The target is a bacterial 4-oxalocrotonate tautomerase domain-containing protein.

Target sequence: MIEFYCTVQEGCIPDSVRGSLEEAITQCCFSALGEDQGPVDIGWSEIPEGFGFRGGRPSTTSIVRGRIPDGCDTETRTKLLMSLGDEWCRITGAGKDEVLVAARDWSYKG

Starting nanobody, numbered sequentially along the chain: EVQLVESGGGVVQPGGSLRLSCVASRILSSLRFMAWYRQTPGNQRDWLATININGLTWYADSVKGRFTVSRDNAKNTVYLQMNSLRPEDTALYYCRDDTGGYWGQGTLVTVSS

Co-folded model of the target and the binder:
Amino acid sequence: MIEFYCTVQEGCIPDSVRGSLEEAITQCCFSALGEDQGPVDIGWSEIPEGFGFRGGRPSTTSIVRGRIPDGCDTETRTKLLMSLGDEWCRITGAGKDEVLVAARDWSYKG
Amino acid sequence: EVQLVESGGGVVQPGGSLRLSCVASRILSSLRFMAWYRQTPGNQRDWLATININGLTWYADSVKGRFTVSRDNAKNTVYLQMNSLRPEDTALYYCRDDTGGYWGQGTLVTVSS
């Protein structure tokens, strides 16, 4: 079981595009971790206008956070996260500094 | 703010083609998502196609394979090439800046024999 949760600024990611982002996250997970680690469950939330700031200004940053199977080594985790960030920017048109990607172990309690 | 002006609508026979244009008042390369919608009387506006700042495209199932969205940043213009038109494609067609939420005024397409 793999989970990802995408927190985005309200209005920044059209509904028409979200399926492509979900497919991209899923394919990145399959490529890095293997298809036998799925399914990949993806959730979404939005930060309303005025509710999020970064660097003292209204945020344009998306946060893509995952929980992945225990035992993923650092190199594999880096490959996964770098590919997720690249795909997110390609699909959304966001700059590299406008997405934060992270993945924790499934057993991690924080 | 952005102003969007659609053109290219008209009357065409079934099986025909039209190309719609949408001219933006701002530099198009700063608009991350541009989209085409259409509306028939008594219905909500239906999404048809989206194009992002990098040229990637998305299509509704109802138009996939028949419609093509494209952009020309030098002309600040987004296009919708519509092929194999059917009577059910008759609608008012809108261009939208999906990032900013601004709509054009629309251009009418009528497909009738």
């Amino acid at each position: 079981m793999i989970e990802f949760y995408c927190t985005v600024q309200e209005g920044c990611i059209p509904d028409s595009v979200r399926g492509s982002l979900e497919e991209a996250i899923t394919q990145c997970c399959f490529s890095a971790l293997g298809e036998d680690q799925g399914p990949v469950d993806i959730g979404w939330s939005e930060i309303p206008e005025g509710f999020g700031f970064r660097g003292g200004r209204p945020s344009t940053t998306s946060i893509v956070r995952g929980r992945i199977p225990d035992g993923c080594d650092t190199e594999t985790r880096t490959k996964l996260l770098m590919s997720l960030g690249d795909e997110w920017c390609r699909i959304t048109g966001a700059g590299k500094d406008e997405v934060l990607v992270a993945a924790r172990d499934w057993s991690y309690k924080g | 703010e952005v102003q969007l002006v659609e053109s290219g609508g008209g009357v065409v026979q079934p099986g025909g083609s039209l190309r719609l244009s949408c001219v933006a008042s701002r530099i198009l390369s700063s608009l991350r998502f541009m989209a085409w919608y259409r509306q028939t009387p008594g219905n909500q506006r239906d999404w048809l196609a989206t194009i992002n700042i990098n040229g990637l495209t998305w299509y509704a199932d109802s138009v996939k394979g028949r419609f093509t969205v494209s952009r020309d940043n030098a002309k600040n213009t987004v296009y919708l090439q519509m092929n194999s038109l059917r009577p059910e494609d008759t609608a008012l067609y809108y261009c939208r800046d999906d990032t900013g939420g601004y709509w054009g005024q629309g251009t009418l397409v009528t497909v009738s024999s």

All structures here are models, so every effect on binding is a prediction and not a measurement.

The first variant is I53T+L56M+T99D. In the starting binder, CDR2 residue Ile53 rests on target Gly93, its neighbor Leu56 lies against target Arg90 and Ile91, and Thr99 in CDR3 grazes target Gly11. The predicted effect is strongly negative, and the starting design remains the current lead. No reliable binding mode emerges. Reshaping the nonpolar CDR2 contacts or adding a charge to CDR3 could be responsible.

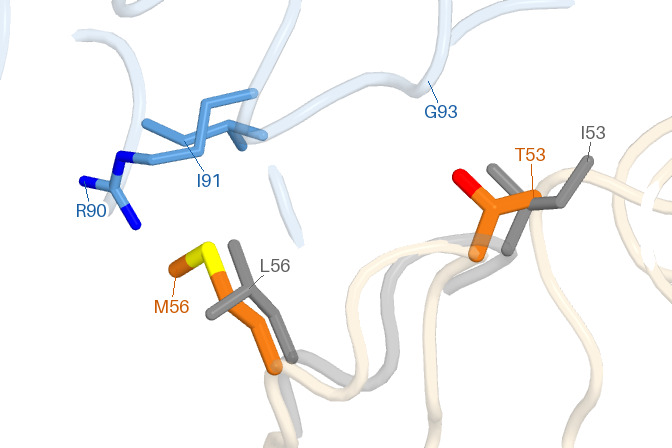
L56M and I53T near target Arg90, Ile91 and Gly93, with old side chains in gray, new ones in orange and target residues in blue. These views use one predicted model apiece and draw its polar contacts as dashes; the discussion ignores those that don't recur across predictions.

Next comes N54D+W58L+D98T. Binder Asn54 hydrogen-bonds to the backbone of target Arg90. Binder Trp58 covers target Val17, Ser20 and Ile91 and hydrogen-bonds to that serine, while binder Asp98 only brushes target Gly11 and Pro14. This variant is expected to be a much weaker binder and cannot be placed with confidence. Leucine lacks the breadth and the NH donor of tryptophan, and aspartate cannot donate to a backbone carbonyl, so either loss may matter.

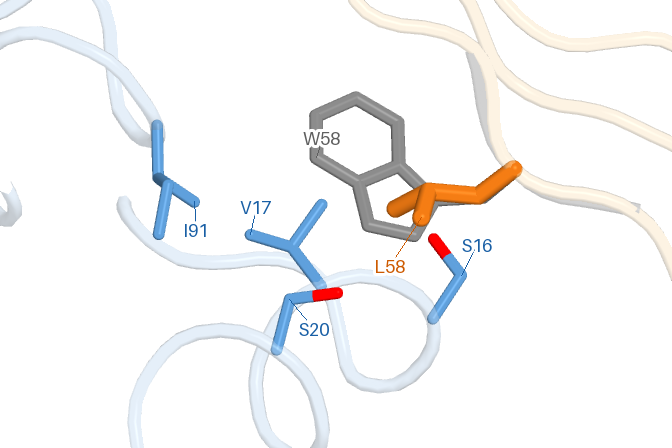
W58L overlaid on the earlier design's pose, with target Val17, Ser20 and Ile91.

I53N+L56G replaces the two aliphatic CDR2 residues that meet target Gly93, Arg90 and Ile91. The pair is predicted to be very harmful, and the position of the binder becomes uncertain. Glycine removes the side chain at 56 and asparagine makes 53 polar, which plausibly strips the loop of useful nonpolar surface.

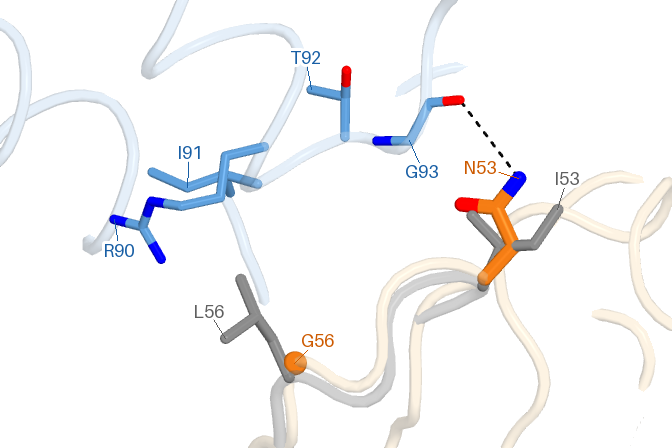
I53N and L56G beside target Arg90, Ile91 and Gly93.

In R32K+T50I, the affected binder residues are Arg32 in CDR1, which touches target Gly93 and forms a salt bridge with target Glu98, and Thr50 in CDR2, which hydrogen-bonds to target Ser16. The predicted effect is positive, and this variant becomes the current lead. Lys32 preserves both interactions of the arginine. Ile50 gives up the hydrogen bond and instead sits against target Pro14. The proline ring is a natural partner for an aliphatic side chain, which may explain the gain, although the lysine could also contribute.

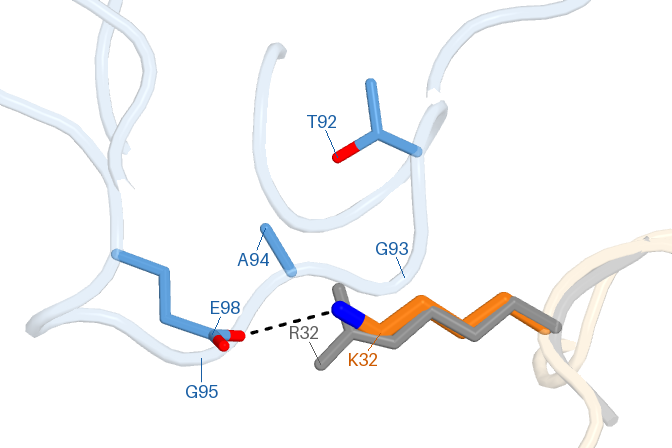
R32K near target Gly93 and Glu98.

F33Y+D98E alters binder Phe33, a CDR1 residue in contact with target Pro14, Val17 and Thr92, along with binder Asp98 at the fringe of target Gly11 and Pro14. The combination is expected to hurt badly, and modeling yields no dependable complex. One possibility is that the largely nonpolar surroundings of the ring leave neither room nor a partner for a tyrosine hydroxyl.

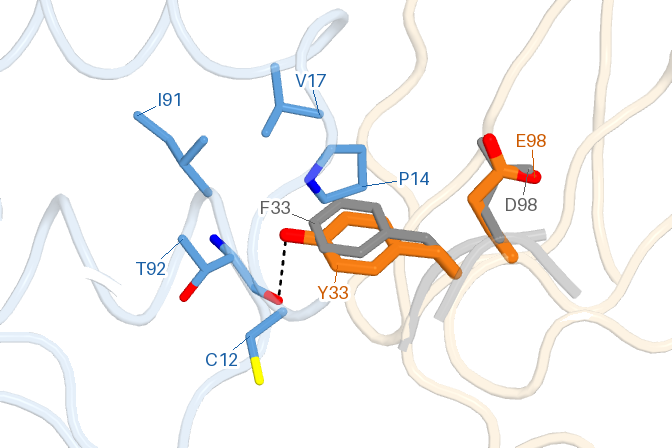
F33Y and D98E with target Pro14, Val17 and Thr92.

D98E+T99I changes two adjacent CDR3 residues, Asp98 and Thr99, which make only glancing contact with the target loop around Gly11. This variant is expected to be a stronger binder and takes over as the current lead. Binder Glu98 now reaches target Pro14, and Ile99 settles against target Cys12 and Pro14. The extra methylene of glutamate and the hydrocarbon side chain of isoleucine probably turn a loose approach into real packing. Because D98E is accommodated here, F33Y is the likelier cause of the preceding result.

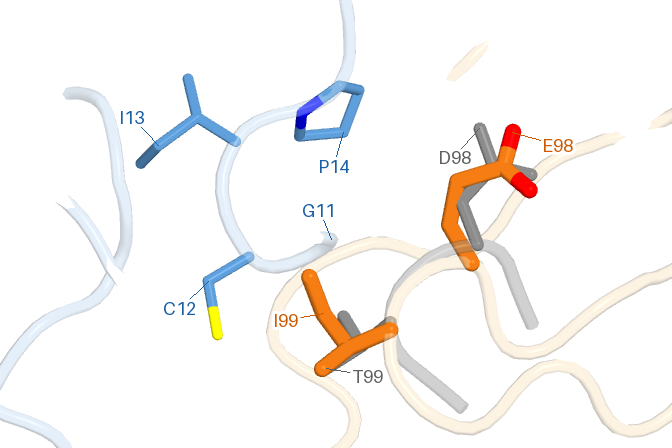
T99I and D98E beside target Gly11, Cys12 and Pro14.

L56I+E98R modifies binder Leu56, on target Arg90 and Ile91, and binder Glu98, on target Pro14. The predicted effect is severely negative, with no trustworthy placement of the binder. Isoleucine branches closer to the backbone than leucine and may fit differently, while arginine both reverses the charge and adds bulk near the proline.

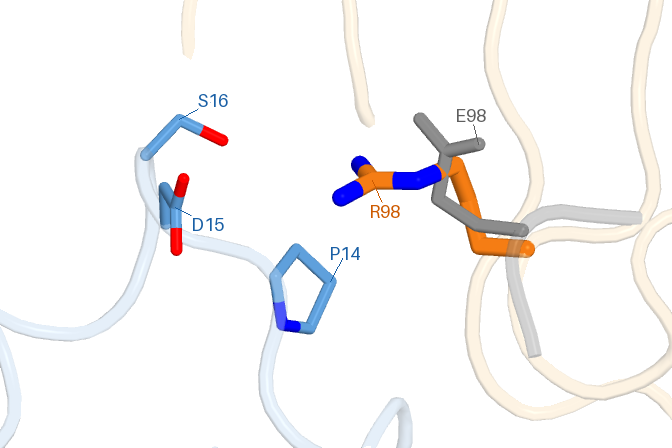
E98R superimposed on the earlier design's pose, near target Pro14, Asp15 and Ser16.

I50L+I53V+G55D lies entirely within CDR2. In the current lead, Ile50 contacts target Pro14, Ile53 by now only skims target Gly93, and Gly55 has no consistent partner. The set is predicted to be helpful and is carried forward as the current lead. Leu50 still meets the proline, Val53 remains marginal, and Asp55 makes no lasting contact with the target. The contacts therefore do not explain the gain; a better fit of leucine or a change in loop conformation is conceivable.

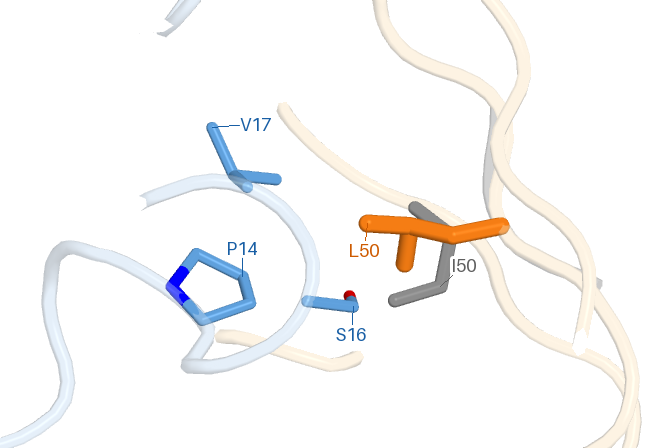
I50L with target Pro14, Ser16 and Val17.

L50T+N52T places threonine at binder Leu50, which lies on target Pro14, and at binder Asn52, which hydrogen-bonds to the backbone of target Arg90 and Ile91. A much weaker binder is expected, and no well-defined pose is found. The starting design docks with Thr50, so suspicion falls more on position 52, where threonine may be too short to replace the amide.

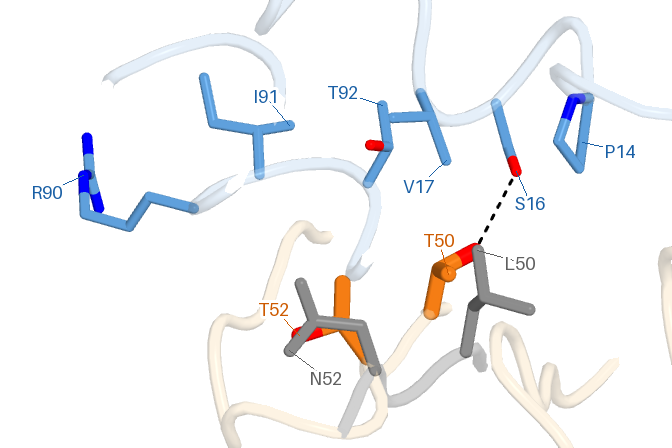
L50T and N52T near target Pro14, Arg90 and Ile91.

L50M+L56N+W58S involves binder Leu50 on target Pro14, binder Leu56 on target Arg90 and Ile91, and binder Trp58 across target Val17, Ser20 and Ile91. These substitutions are predicted to be highly harmful and leave the binding mode unresolved. Small polar residues at 56 and 58 would remove much of the hydrophobic cover over target Ile91, probably a greater disturbance than methionine at 50.

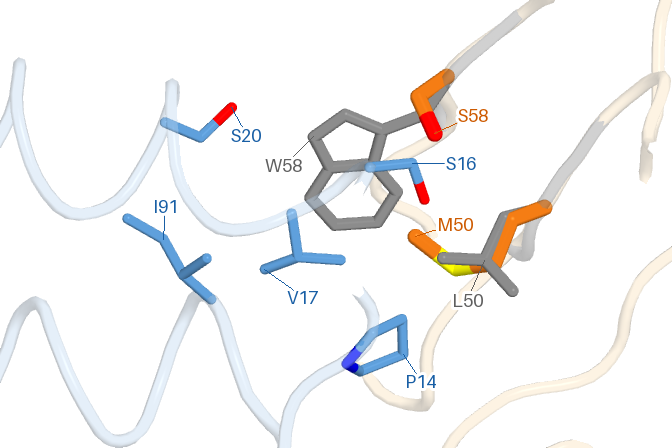
W58S and L50M mapped onto the earlier design's pose, with target Pro14, Val17, Ser20 and Ile91.

F33S+L56W shrinks the binder ring that meets target Pro14, Val17 and Thr92 and enlarges the binder leucine beside target Arg90 and Ile91. The predicted effect is strongly negative, and no credible complex forms in the model. Serine likely leaves a cavity that a tryptophan elsewhere cannot fill, and the indole may itself crowd the interface.

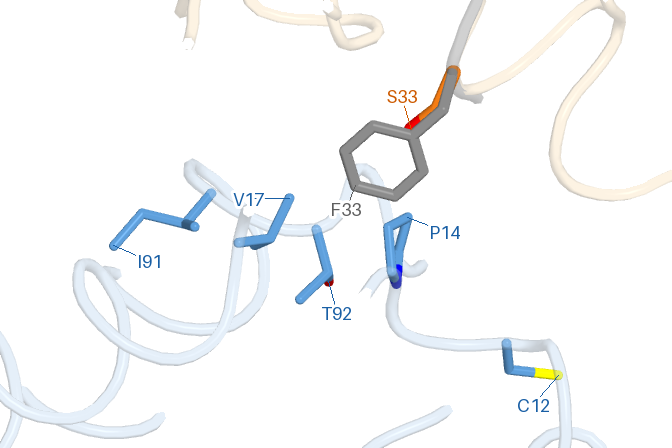
F33S overlaid on the earlier design's pose, with target Pro14, Val17 and Thr92.

F33W+N52Y+I99L touches all three CDRs. Binder Phe33 contacts target Pro14, Val17 and Thr92, binder Asn52 bonds to the backbone of target Arg90 and Ile91, and binder Ile99 lies on target Cys12 and Pro14. The variant is expected to be a far weaker binder, and its orientation is uncertain. Two larger aromatics may overfill the site, with tyrosine also sacrificing the amide; the conservative I99L cannot be judged separately.

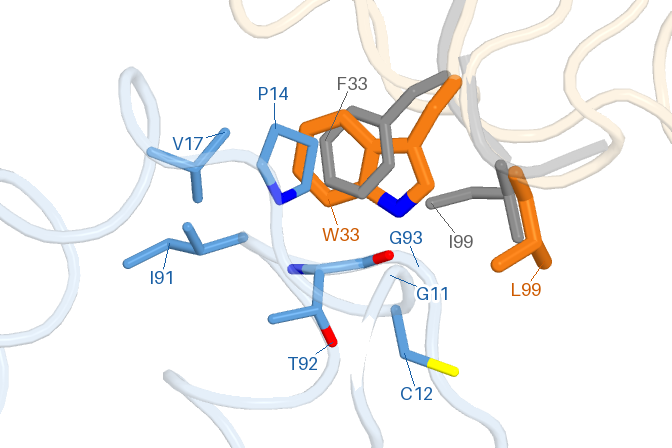
F33W and I99L on the earlier design's pose, near target Cys12, Pro14, Val17 and Thr92.

V53S+E98D concerns binder Val53, in faint contact with target Gly93, and binder Glu98, which rests on target Pro14. It is expected to hurt, and the current lead stands. Ser53 is as peripheral as the valine, but Asp98 falls back to grazing target Gly11 and Pro14. Binder Trp58 also loses its packing against target Ser20. This pattern suggests that the reach of glutamate is useful, although the serine may share the blame.

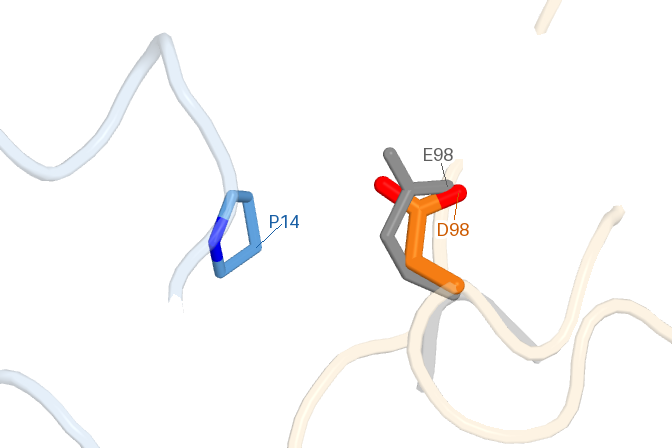
E98D beside target Pro14.

N52Q+E98D lengthens the binder amide that bonds to the backbone of target Arg90 and Ile91, and again shortens the binder glutamate on target Pro14. Here the predicted effect is negative by a wide margin. Gln52 keeps the backbone bonds and adds contact with target Thr92, but binder Asn54 loses its bond to target Arg90. As before, binder Asp98 makes little contact and Trp58 no longer packs against target Ser20. The larger penalty than for V53S+E98D points toward glutamine, whose extra length may displace the neighboring Asn54.

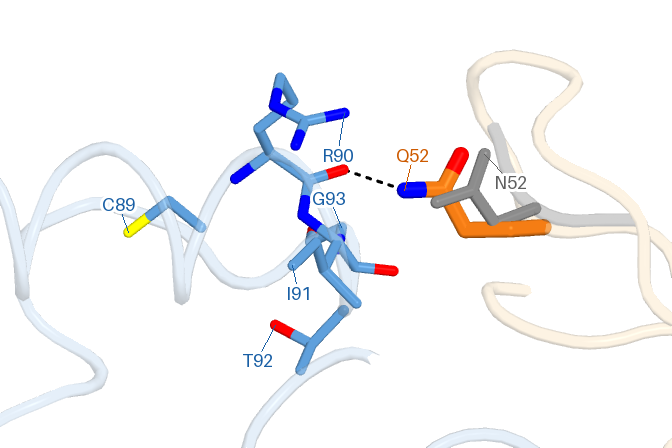
N52Q near target Arg90, Ile91 and Thr92.

L56Y+W58S replaces binder Leu56, against target Arg90 and Ile91, and binder Trp58, which spans target Val17, Ser20 and Ile91. The exchange is predicted to be very harmful. Tyr56 retains the leucine's partners, and both new residues hydrogen-bond to target Ser20, but the tryptophan's packing is gone. Binder Leu50 gains contact with target Val17, binder Asn54 switches its backbone bond from target Arg90 to Cys89, and binder Lys32 leaves target Gly93. The binder appears to shift, and hydrogen bonds to the serine seem a poor substitute for the broad indole surface.

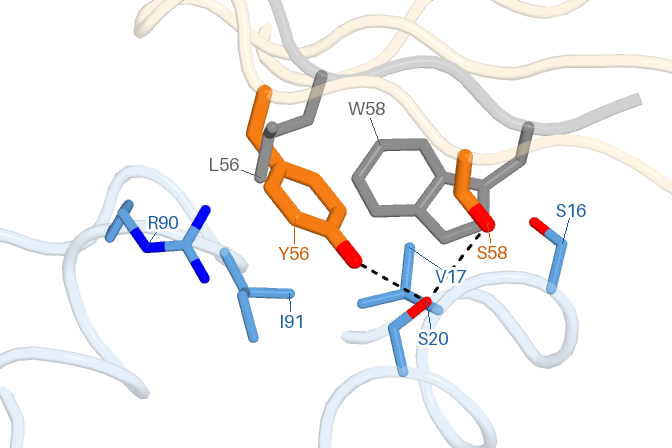
L56Y and W58S with target Val17, Ser20, Arg90 and Ile91.

F33D+I99K introduces charges at binder Phe33 and Ile99, which both contact target Pro14 and also reach target Val17 and Thr92, or Cys12, respectively. This is expected to hurt severely, and the model finds no convincing arrangement. Burying charged groups against this mostly nonpolar patch would probably cost hydration with little in return.

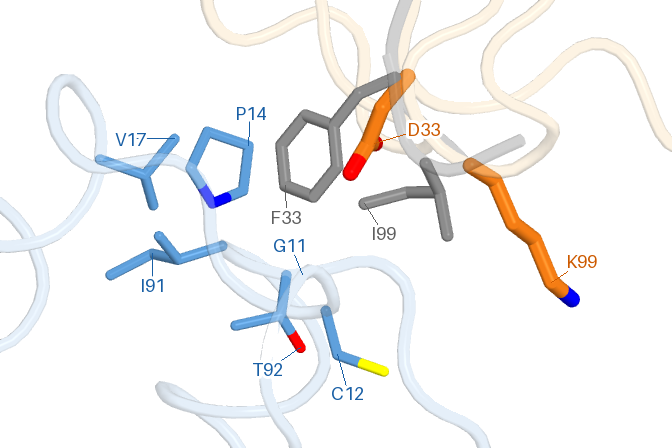
I99K and F33D superimposed on the earlier design's pose, with target Cys12, Pro14 and Val17.

K32S+V53L+W58F changes binder Lys32, which touches target Gly93 and pairs with target Glu98; binder Val53, at the edge of target Gly93; and binder Trp58, over target Val17, Ser20 and Ile91. A much weaker binder is expected, with no reliable pose. Serine cannot form the salt bridge, and phenylalanine offers a smaller ring that cannot hydrogen-bond to target Ser20. Either loss could account for the result.

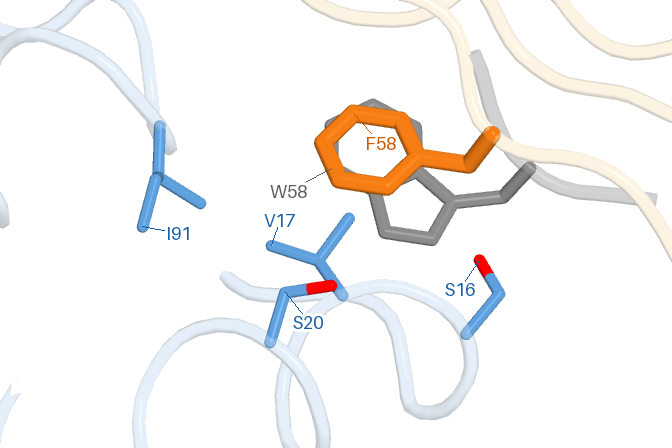
W58F near target Val17, Ser20 and Ile91.

L50I+N54D+L56Q alters binder Leu50 on target Pro14, binder Asn54 at the backbone of target Arg90, and binder Leu56 on target Arg90 and Ile91. The predicted effect is strongly negative, and the docking is again ambiguous. Ile50 is present in earlier leads, so the likelier causes are the loss of the donor at 54 and the polar residue at 56.

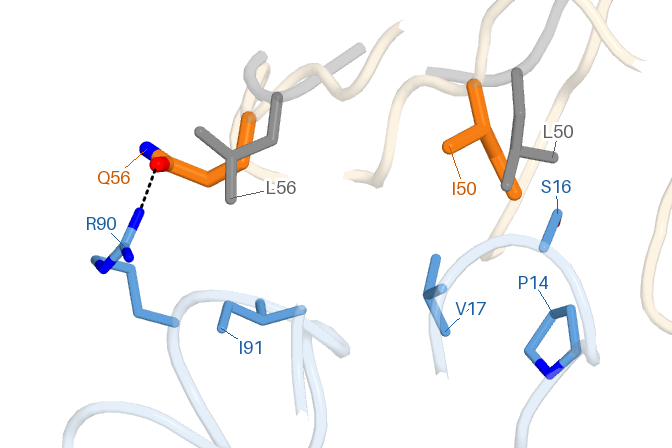
L50I and L56Q with target Pro14, Arg90 and Ile91.

L50A+L56V trims two binder leucines, one on target Pro14 and the other on target Arg90 and Ile91. The pair is predicted to be highly harmful. Ala50 has no persistent contact, and Val56 keeps target Arg90 but no longer reaches Ile91. Binder Asn54 gains a bond to the backbone of target Cys89, which apparently does not compensate for the lost hydrophobic packing.

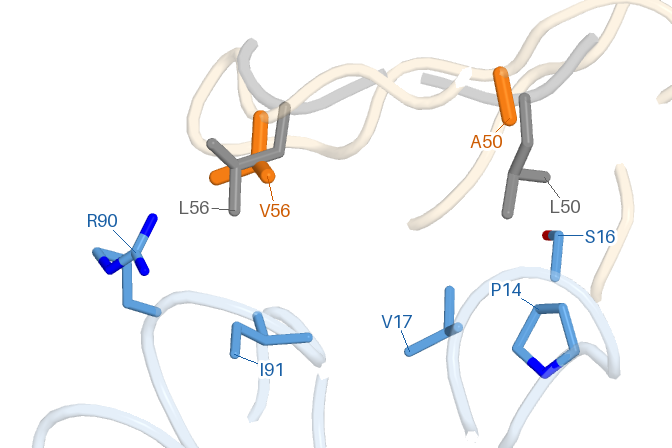
L56V and L50A near target Pro14, Arg90 and Ile91.

The best design overall is the lead obtained with I50L+I53V+G55D. Relative to the start it carries R32K+T50L+I53V+G55D+D98E+T99I, and it is expected to be a much stronger binder, with a confidently modeled interface.

Final sequence: EVQLVESGGGVVQPGGSLRLSCVASRILSSLKFMAWYRQTPGNQRDWLALINVNDLTWYADSVKGRFTVSRDNAKNTVYLQMNSLRPEDTALYYCRDEIGGYWGQGTLVTVSS

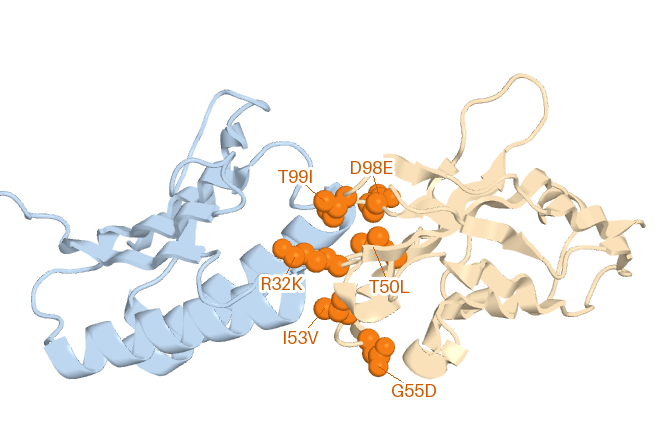
The final complex, with the target in pale blue, the binder in pale orange and side chains that differ from the start as orange spheres.

For this target, the predictions favor close nonpolar packing around the loop residue Pro14 and the helical residues Val17 and Ile91. On the binder, this means phenylalanine at 33, leucine at 50, the reach of glutamate at 98 and isoleucine at 99 around the proline, with leucine at 56 and tryptophan at 58 covering the isoleucine. Framework Trp47 contacts target Ser16 but is never varied.

The favored polar contacts are specific. Binder Asn52 and Asn54 bond to the target backbone at Arg90 and Ile91, binder Trp58 bonds to target Ser20, and a positive residue at binder position 32 pairs with target Glu98. Binder positions 53 and 55 contribute little direct contact.

The predictions argue against resizing or adding polarity to binder Phe33, shrinking Trp58, shortening the leucines, changing the length of Asn52, placing aspartate at 54, and putting a positive charge at binder 98 or 99. Extra hydrogen bonds do not appear to repay lost packing. Because every variant combines substitutions, these preferences for individual positions remain inferences.